# Fitting a minibinder to cytidine deaminase

The starting design is an 89-residue minibinder, with a loop at its N-terminus leading into helices. It has no well-defined placement on its target, a cytidine deaminase from Bacillota.

Target sequence: MNVNTIIEKEDIPVQELVRSALEARKKAYAPYSGYMVGAAVLTNELRIYTGCNIENASYSPSICAERTAVSKAVSEGKRRFKAIAVAGGPKGEEISQYAYPCGVCRQVLREFADPDEFIVIVARSGRDFKMHLLKELLPESFGPDNLKT

Starting design: VDDEYDVEYTPEYITRRVMRAAKRAIKTAKKDKDESKKEKVKTVISAIKNLILNILEVAKDPKEREKIIKLAKILLPIVLKLAIKLLKQ

The two are predicted to dock like this:
Amino acid sequence: MNVNTIIEKEDIPVQELVRSALEARKKAYAPYSGYMVGAAVLTNELRIYTGCNIENASYSPSICAERTAVSKAVSEGKRRFKAIAVAGGPKGEEISQYAYPCGVCRQVLREFADPDEFIVIVARSGRDFKMHLLKELLPESFGPDNLKT
Amino acid sequence: VDDEYDVEYTPEYITRRVMRAAKRAIKTAKKDKDESKKEKVKTVISAIKNLILNILEVAKDPKEREKIIKLAKILLPIVLKLAIKLLKQ
């Protein structure tokens, strides 16, 4: 099933997700790199949770925008997601590149999403974005079914 | 480059999105054997309210927001009646 078919079938609010990610980016805590990332994740209930990246002085404890958004949703009892939008770029500049999720964030998404149907949207603006299935970005992935007893 | 999804929030566009989402939410709720019919109706209404709220969060113009709210006041009762009718069968 392709991305456009899933968007129609699952009522994915692409425009609202992209715009929410762009707004969330403005709230990023990125004093060390200046690279501001926002994310908006859609639950099965069609609720949107947003997050921004949170940098740490020692770098490795930094939390990506995607993980922040997912953590918020899971903390409120949400367990199943349909899509995410991500937007990232230097503070004070137009976004010039598609900020794809890092490998850790892709694996975090895999925990709560069907990789054959979950849509990853990477945006430069409300009118300029690309869409992928999670399986395209994390092929042959490890998931919860691999731990069934 | 993928297809663009930057559309205007016209009453016709919002109505089509809400009614499509409602029909899907009802179809999904029919498959759930663990929830009561009352809980299923609540789930459908909650999903549609979330859809409308998502639109309102990105619609900044007060005049546009007012039109969306007025439309929601018309659409939500229609979705409620539809959900009650279809989920009780």

All the structures and binding changes here come from computation, not measurement. Each step makes one mutation in the binder and compares the result with the working design, the best one so far.

## 1. What does R24Y do in helix 1?

Prediction: Computed binding goes up sharply. The binder now settles on the target, with Y24 resting against the target's K9 and E10. Trading a flexible, charged side chain for a ring may give their carbon-rich stems a better surface to lie on. Y24 is carried forward.

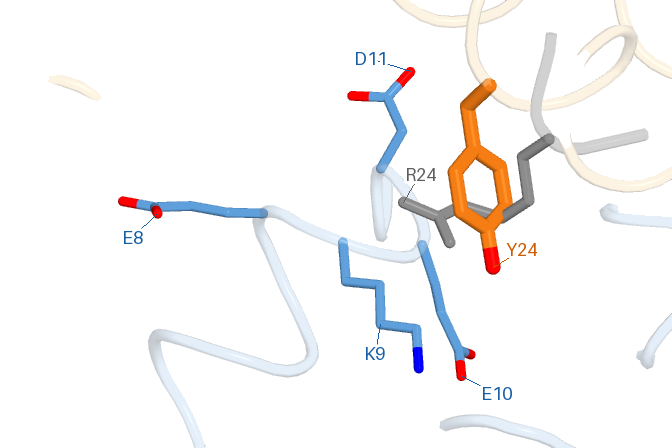
R24Y beside target residues E8, K9, E10 and D11, with the old side chain gray, the new one orange and the target's residues blue. Only one of the repeated predictions is pictured each time, with dashes for its possible hydrogen bonds; the text goes by what most predictions agree on, which may be fewer bonds.

## 2. How does Y5W fare in the N-terminal loop?

Prediction: The variant is expected to be a weaker binder. Y5 lies against a hydrophobic patch formed by the target's I7, V14, F129 and M131, whereas tryptophan leaves the binder's placement uncertain. Its double ring may be too bulky, so Y5 stays.

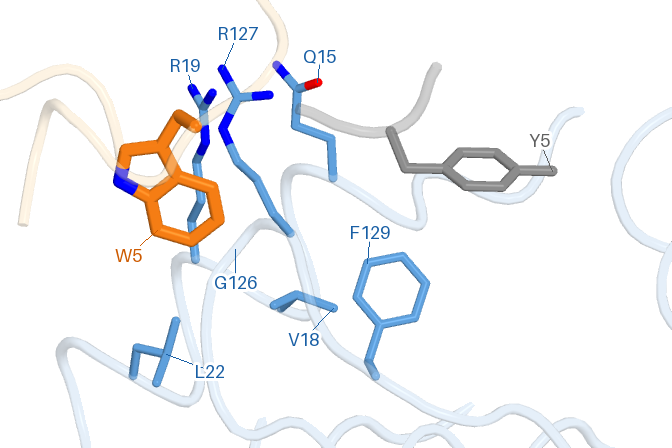
Y5W laid onto the earlier pose, near target residues including Q15, R19 and F129.

## 3. What follows from D2Y, near the tip of the loop?

Prediction: This mutation is predicted to boost binding greatly. D2 has no lasting contact, but Y2 lies against the target's F129 and M131 and forms a backbone-to-backbone hydrogen bond with its R127. A ring probably suits this greasy surface better than a carboxylate.

Elsewhere, the binder's N54 gains a hydrogen bond to the target's I48 backbone, while its V1 loses touch with D128 and its D6 loses a salt bridge to R127. Y2 joins the working design.

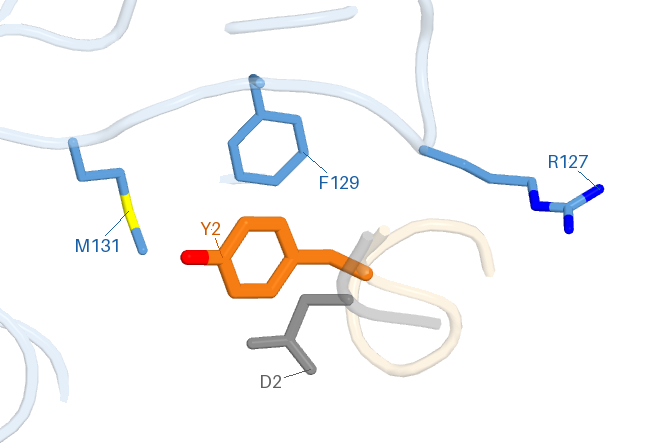
D2Y with the target's R127, F129 and M131.

## 4. What is the effect of V58A in helix 2?

Prediction: It is predicted to be strongly deleterious. V58 nestles against the target's R19 and S20, and with alanine no reliable binding position emerges. Removing two methyl groups probably leaves a gap between the helices. V58 is kept.

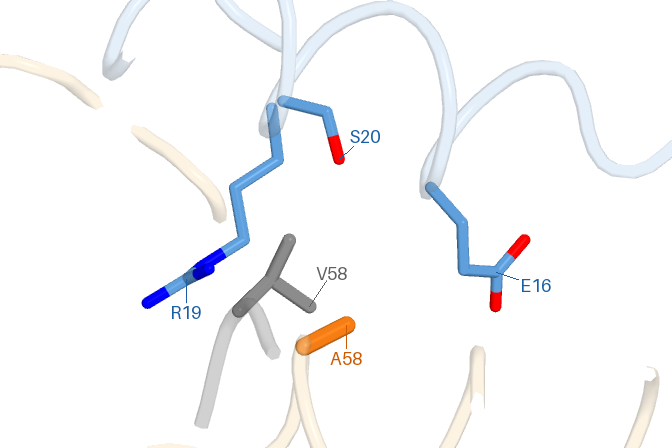
V58A next to the target's E16, R19 and S20.

## 5. How does Y24D compare?

Prediction: Computed binding goes down steeply. Y24 touches the target's K9 and E10 and hydrogen-bonds to E10, but the aspartate variant has no settled pose. A negative charge is plausibly unwelcome near the target's acidic E8, E10 and D11. Tyrosine remains.

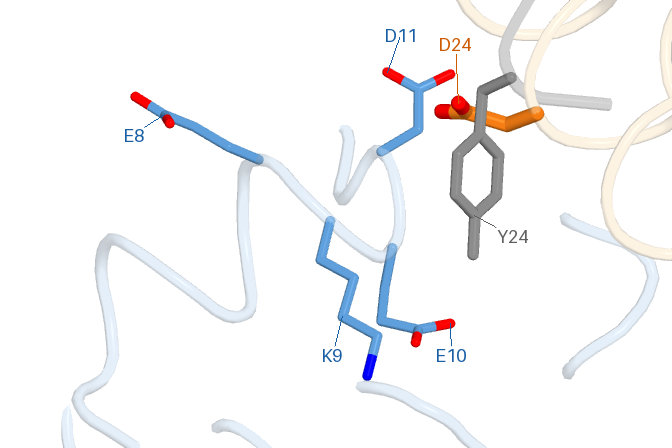
Y24D alongside the target's E8, K9, E10 and D11.

## 6. Does I55M make a difference in helix 2?

Prediction: The swap is predicted to be neutral. Both hydrophobic side chains lean on the target's E16, suggesting some freedom of shape here. Hydrogen bonds from the binder's Y9 and N54 to the target's Q15 and I48 disappear without evident cost. I55 stays.

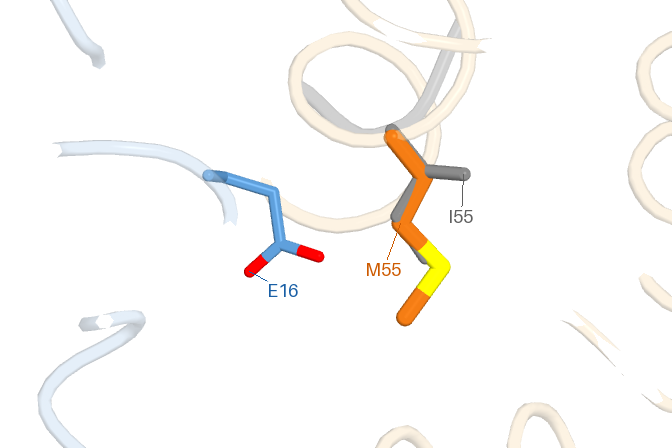
I55M and the target's E16.

## 7. What happens with Y24I?

Prediction: The variant is expected to be a much stronger binder. Isoleucine gives up tyrosine's contacts with the target's K9 and E10, hydrogen bond included, and sits against D11 instead. A compact, nonpolar side chain may fit this edge better, though the contacts alone do not explain so large a gain. I24 enters the working design.

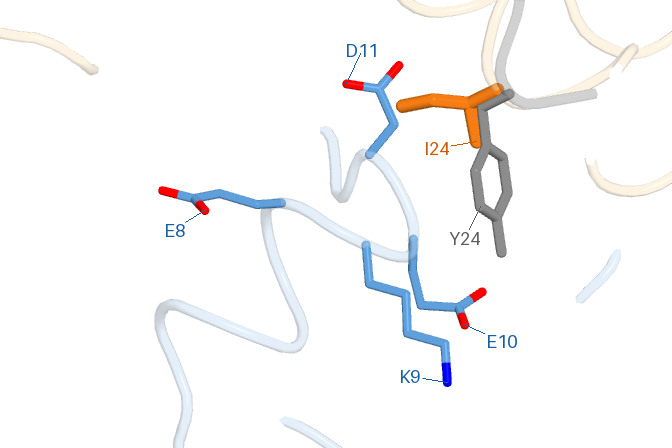
Y24I with the target's E8, K9, E10 and D11.

## 8. Where does V58Q take the design?

Prediction: It is predicted to diminish binding severely. Replacing the valine that meets the target's R19 and S20 again leaves the pose unresolved. Since both small alanine and longer, polar glutamine fare poorly, the site seems to need valine's compact hydrophobic bulk. V58 is retained.

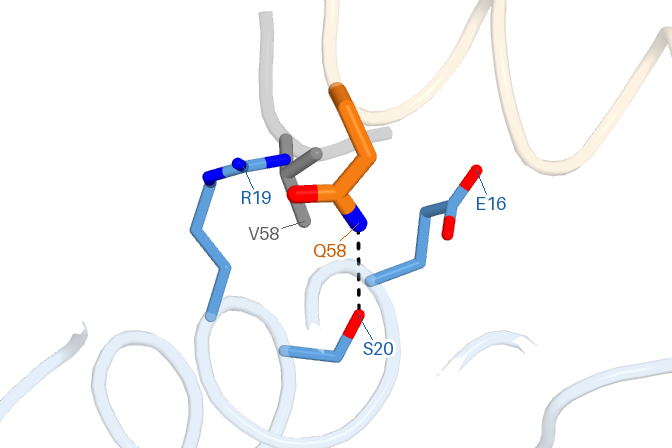
V58Q near the target's E16, R19 and S20.

## 9. What does Y5K do to the loop?

Prediction: Computed binding goes down by a wide margin. Y5 covers the target's V14 and F129, while lysine finds no consistent partner. The binder's Y2, D3 and D6 also lose polar links to the target's R127 and Q15, and new contacts from its V7 and V58 do not compensate. Together with the tryptophan result, this suggests that a ring of tyrosine's size holds the loop in place. Y5 stays.

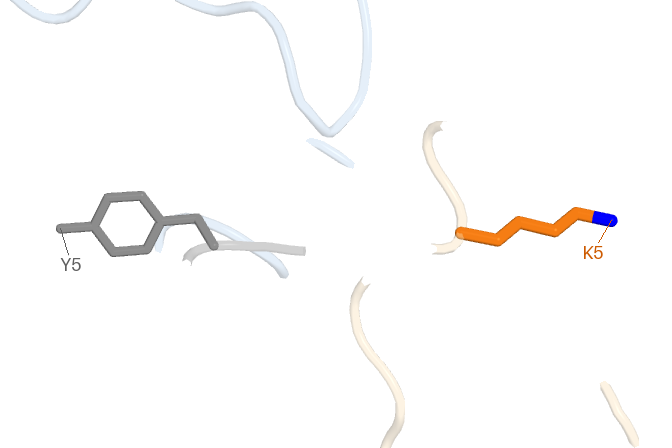
Y5K with the old binder laid onto the new pose, where no target residue is close enough to be drawn.

## 10. How does Y9Q play out further along the loop?

Prediction: This is expected to be a far weaker binder. Y9 both lies against and hydrogen-bonds to the target's Q15 and E16. Glutamine can form hydrogen bonds too, yet the binder no longer docks convincingly, perhaps for want of the ring's reach and flat face. Y9 is kept.

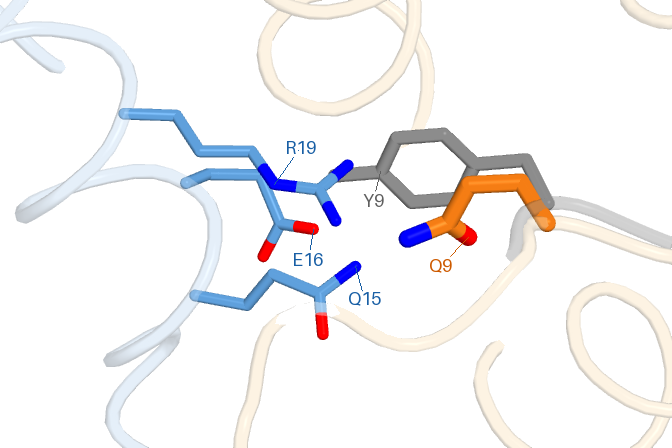
Y9Q laid onto the earlier pose, beside the target's Q15, E16 and R19.

## 11. What comes of N50G in helix 2?

Prediction: The mutation is predicted to be highly deleterious. N50 hydrogen-bonds to the backbone of the target's E45 and rests on R47, which glycine only grazes. The binder shifts, gaining contacts through its V7, Y13 and R16 but losing some through Y2 and D6. The missing side chain probably removes an anchor, and glycine may also loosen the helix. N50 remains.

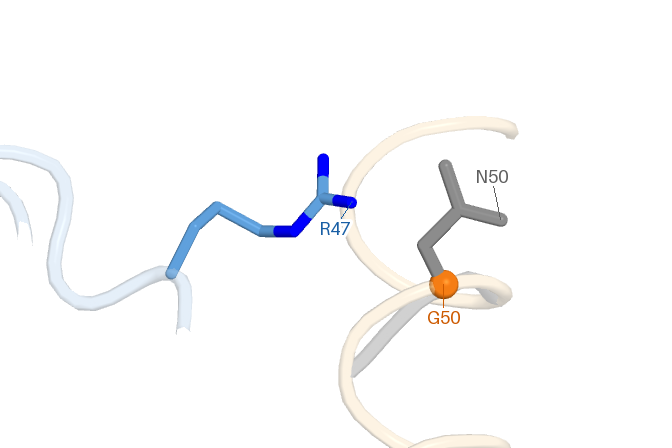
N50G by the target's R47, with the old binder laid onto the new pose.

## 12. How does Y2H measure up?

Prediction: Computed binding holds about level. Histidine keeps the backbone bond to the target's R127 and the contact with F129. It loses M131 but adds a hydrogen bond to the F129 backbone, and the two changes may offset each other. The working design keeps Y2.

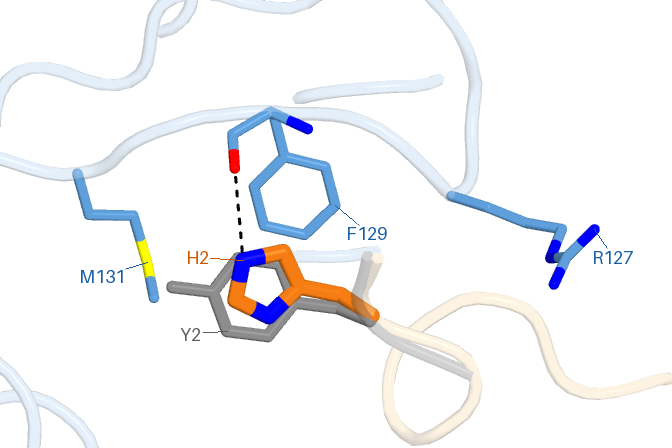
Y2H with the target's R127, F129 and M131.

## 13. What does I24Q change?

Prediction: It is predicted to diminish binding. I24 sits against the target's D11, whereas glutamine merely brushes E8 and K9. Across the residues tried here, nonpolar bulk seems more useful than charge or hydrogen bonding, despite the polar surroundings. I24 stays.

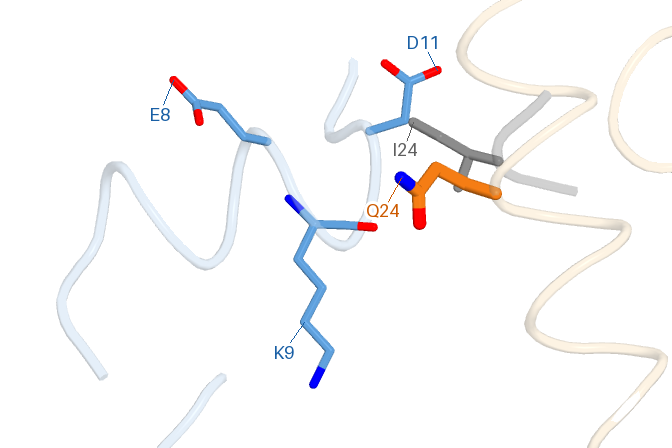
I24Q near the target's E8, K9 and D11.

## 14. What is the result of Y9L?

Prediction: Computed binding goes down heavily. Leucine is hydrophobic but cannot reproduce tyrosine's hydrogen bonds to the target's Q15 and E16, and the pose becomes uncertain. Neither it nor glutamine substitutes, so the position probably benefits from ring and hydroxyl together. Y9 is retained.

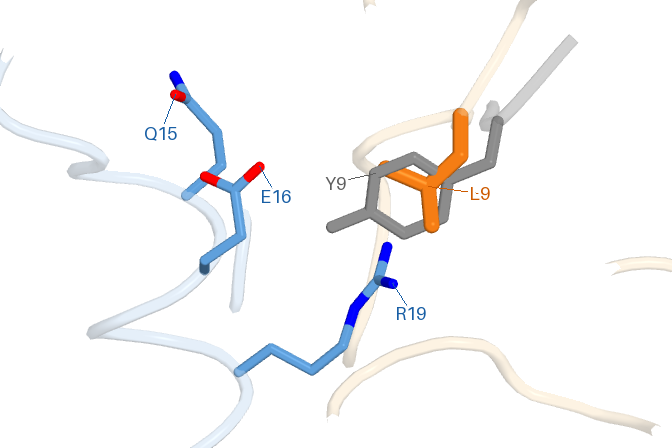
Y9L laid onto the earlier pose, near the target's Q15, E16 and R19.

## 15. How does the loop respond to V7Y?

Prediction: The variant is expected to be a much weaker binder. V7 makes a backbone hydrogen bond with the target's Q15. Y7 instead lies against Q15 and R19, with a backbone bond to R19, and the binder's Y9 and Y13 gain contacts too.

However, Y2 and D3 lose their links to the target's R127, and Y5 leaves F129. The larger side chain seems to pull the loop away from more valuable contacts. V7 stays.

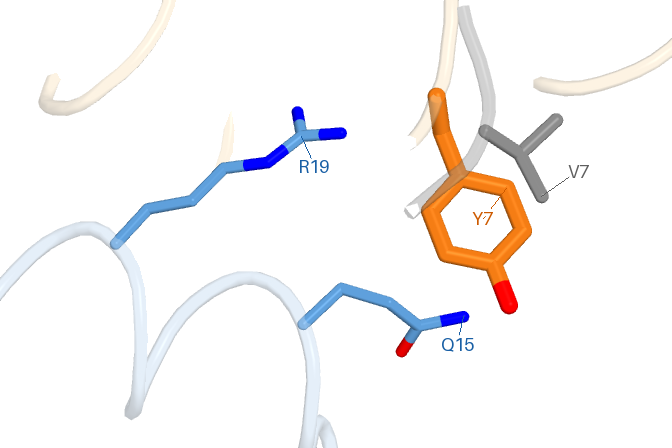
V7Y with the target's Q15 and R19.

## 16. What about K60Y, in the loop after helix 2?

Prediction: Binding is predicted to be essentially unchanged. K60 has no regular partner, while tyrosine reaches the target's E23. The binder's D6 meanwhile loses its packing against the target's R127. An extra contact at the rim appears to offer little, and K60 is kept.

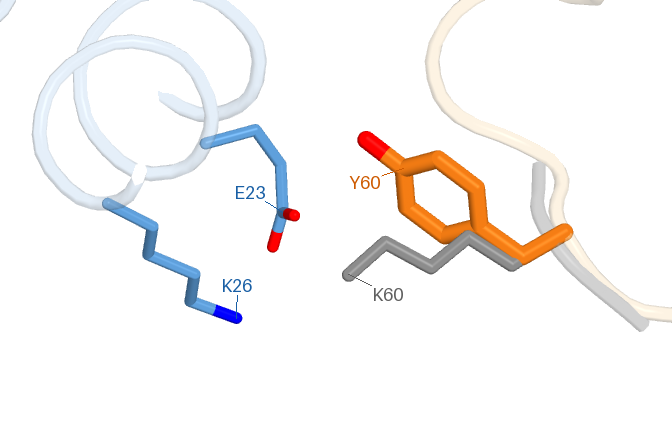
K60Y beside the target's E23 and K26.

## 17. Does D3E matter near the N-terminus?

Prediction: This mutation is predicted to be neutral. Aspartate and glutamate both form a salt bridge with the target's R127, whose flexible side chain can presumably accommodate either length. D3 remains.

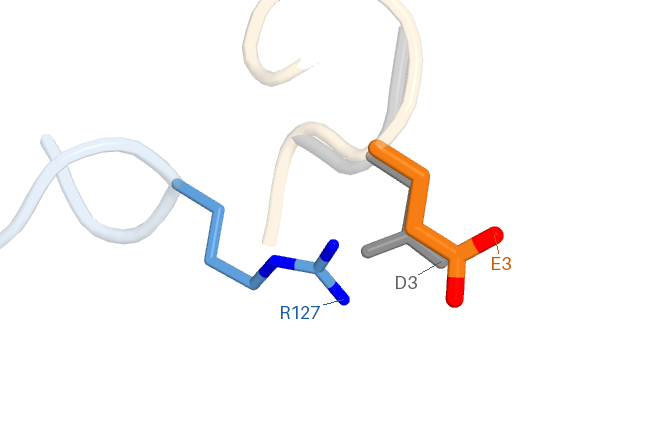
D3E and the target's R127.

## 18. What is the effect of Y2F?

Prediction: Computed binding stays about the same. Phenylalanine preserves the backbone bond to the target's R127 and the contacts with F129 and M131, although the binder's Y9 no longer rests on Q15. The hydroxyl at position 2 looks dispensable, as all three rings tried perform similarly. Y2 stays.

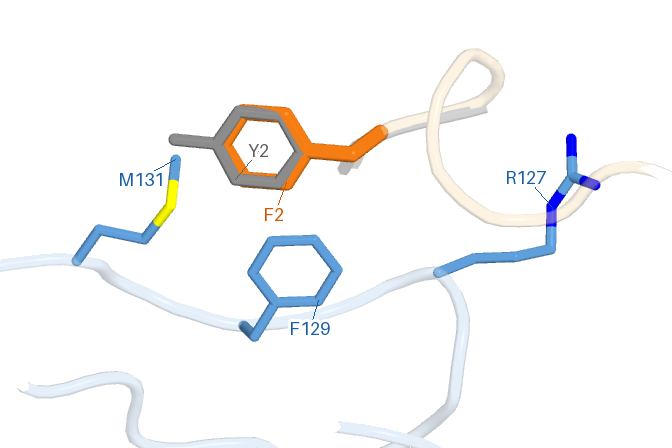
Y2F with the target's R127, F129 and M131.

## 19. How does N54T fare in helix 2?

Prediction: It is predicted to be strongly deleterious. N54 fits against the target's E16 and I48 and hydrogen-bonds to the L46 backbone. With threonine, the binder has no dependable placement, perhaps because the shorter, branched side chain cannot reach that strand. N54 is kept.

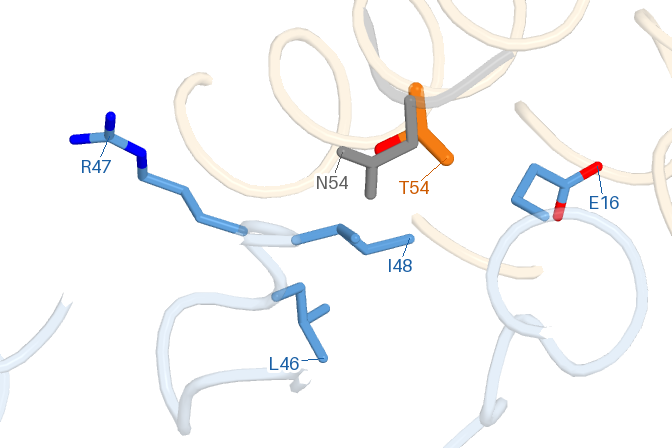
N54T laid onto the earlier pose, near the target's E16, L46, R47 and I48.

## What this target wants from a binder

The best design is the one from step 7, carrying D2Y and R24I. It has a confidently modelled interface and is predicted to bind far better than the start.

Final design: VYDEYDVEYTPEYITRRVMRAAKIAIKTAKKDKDESKKEKVKTVISAIKNLILNILEVAKDPKEREKIIKLAKILLPIVLKLAIKLLKQ

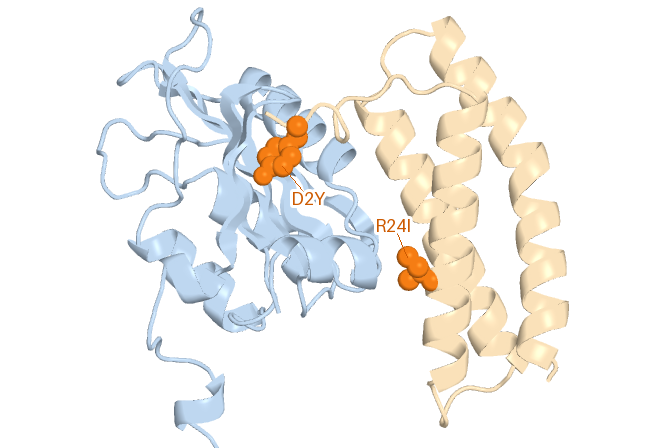
The final complex, with the target pale blue, the binder pale orange and the side chains that differ from the start shown as orange spheres.

In the binder's N-terminal loop, the predictions favor a ring at position 2 against the target's F129, and tyrosine at 5 over V14 and F129. Either acidic residue at 3 can pair with the target's R127, which also forms a salt bridge with the binder's D6. Valine is preferred to tyrosine at 7, and tyrosine at 9 supplies both packing and hydrogen bonds to the target's Q15 and E16.

On the helices, they favor isoleucine at 24 beside the target's D11, asparagines at 50 and 54 to bond with the E45 and L46 backbone, and valine at 58 against R19 and S20. Positions 55 and 60 tolerate the substitutions tried.

The predictions argue against charged residues at 24 or lysine at 5, extra bulk at 5 or 7, and trimming the side chains at 9, 50, 54 or 58. Above all, they favor preserving the loop's hold on the target's R127 and F129 over adding contacts that displace it.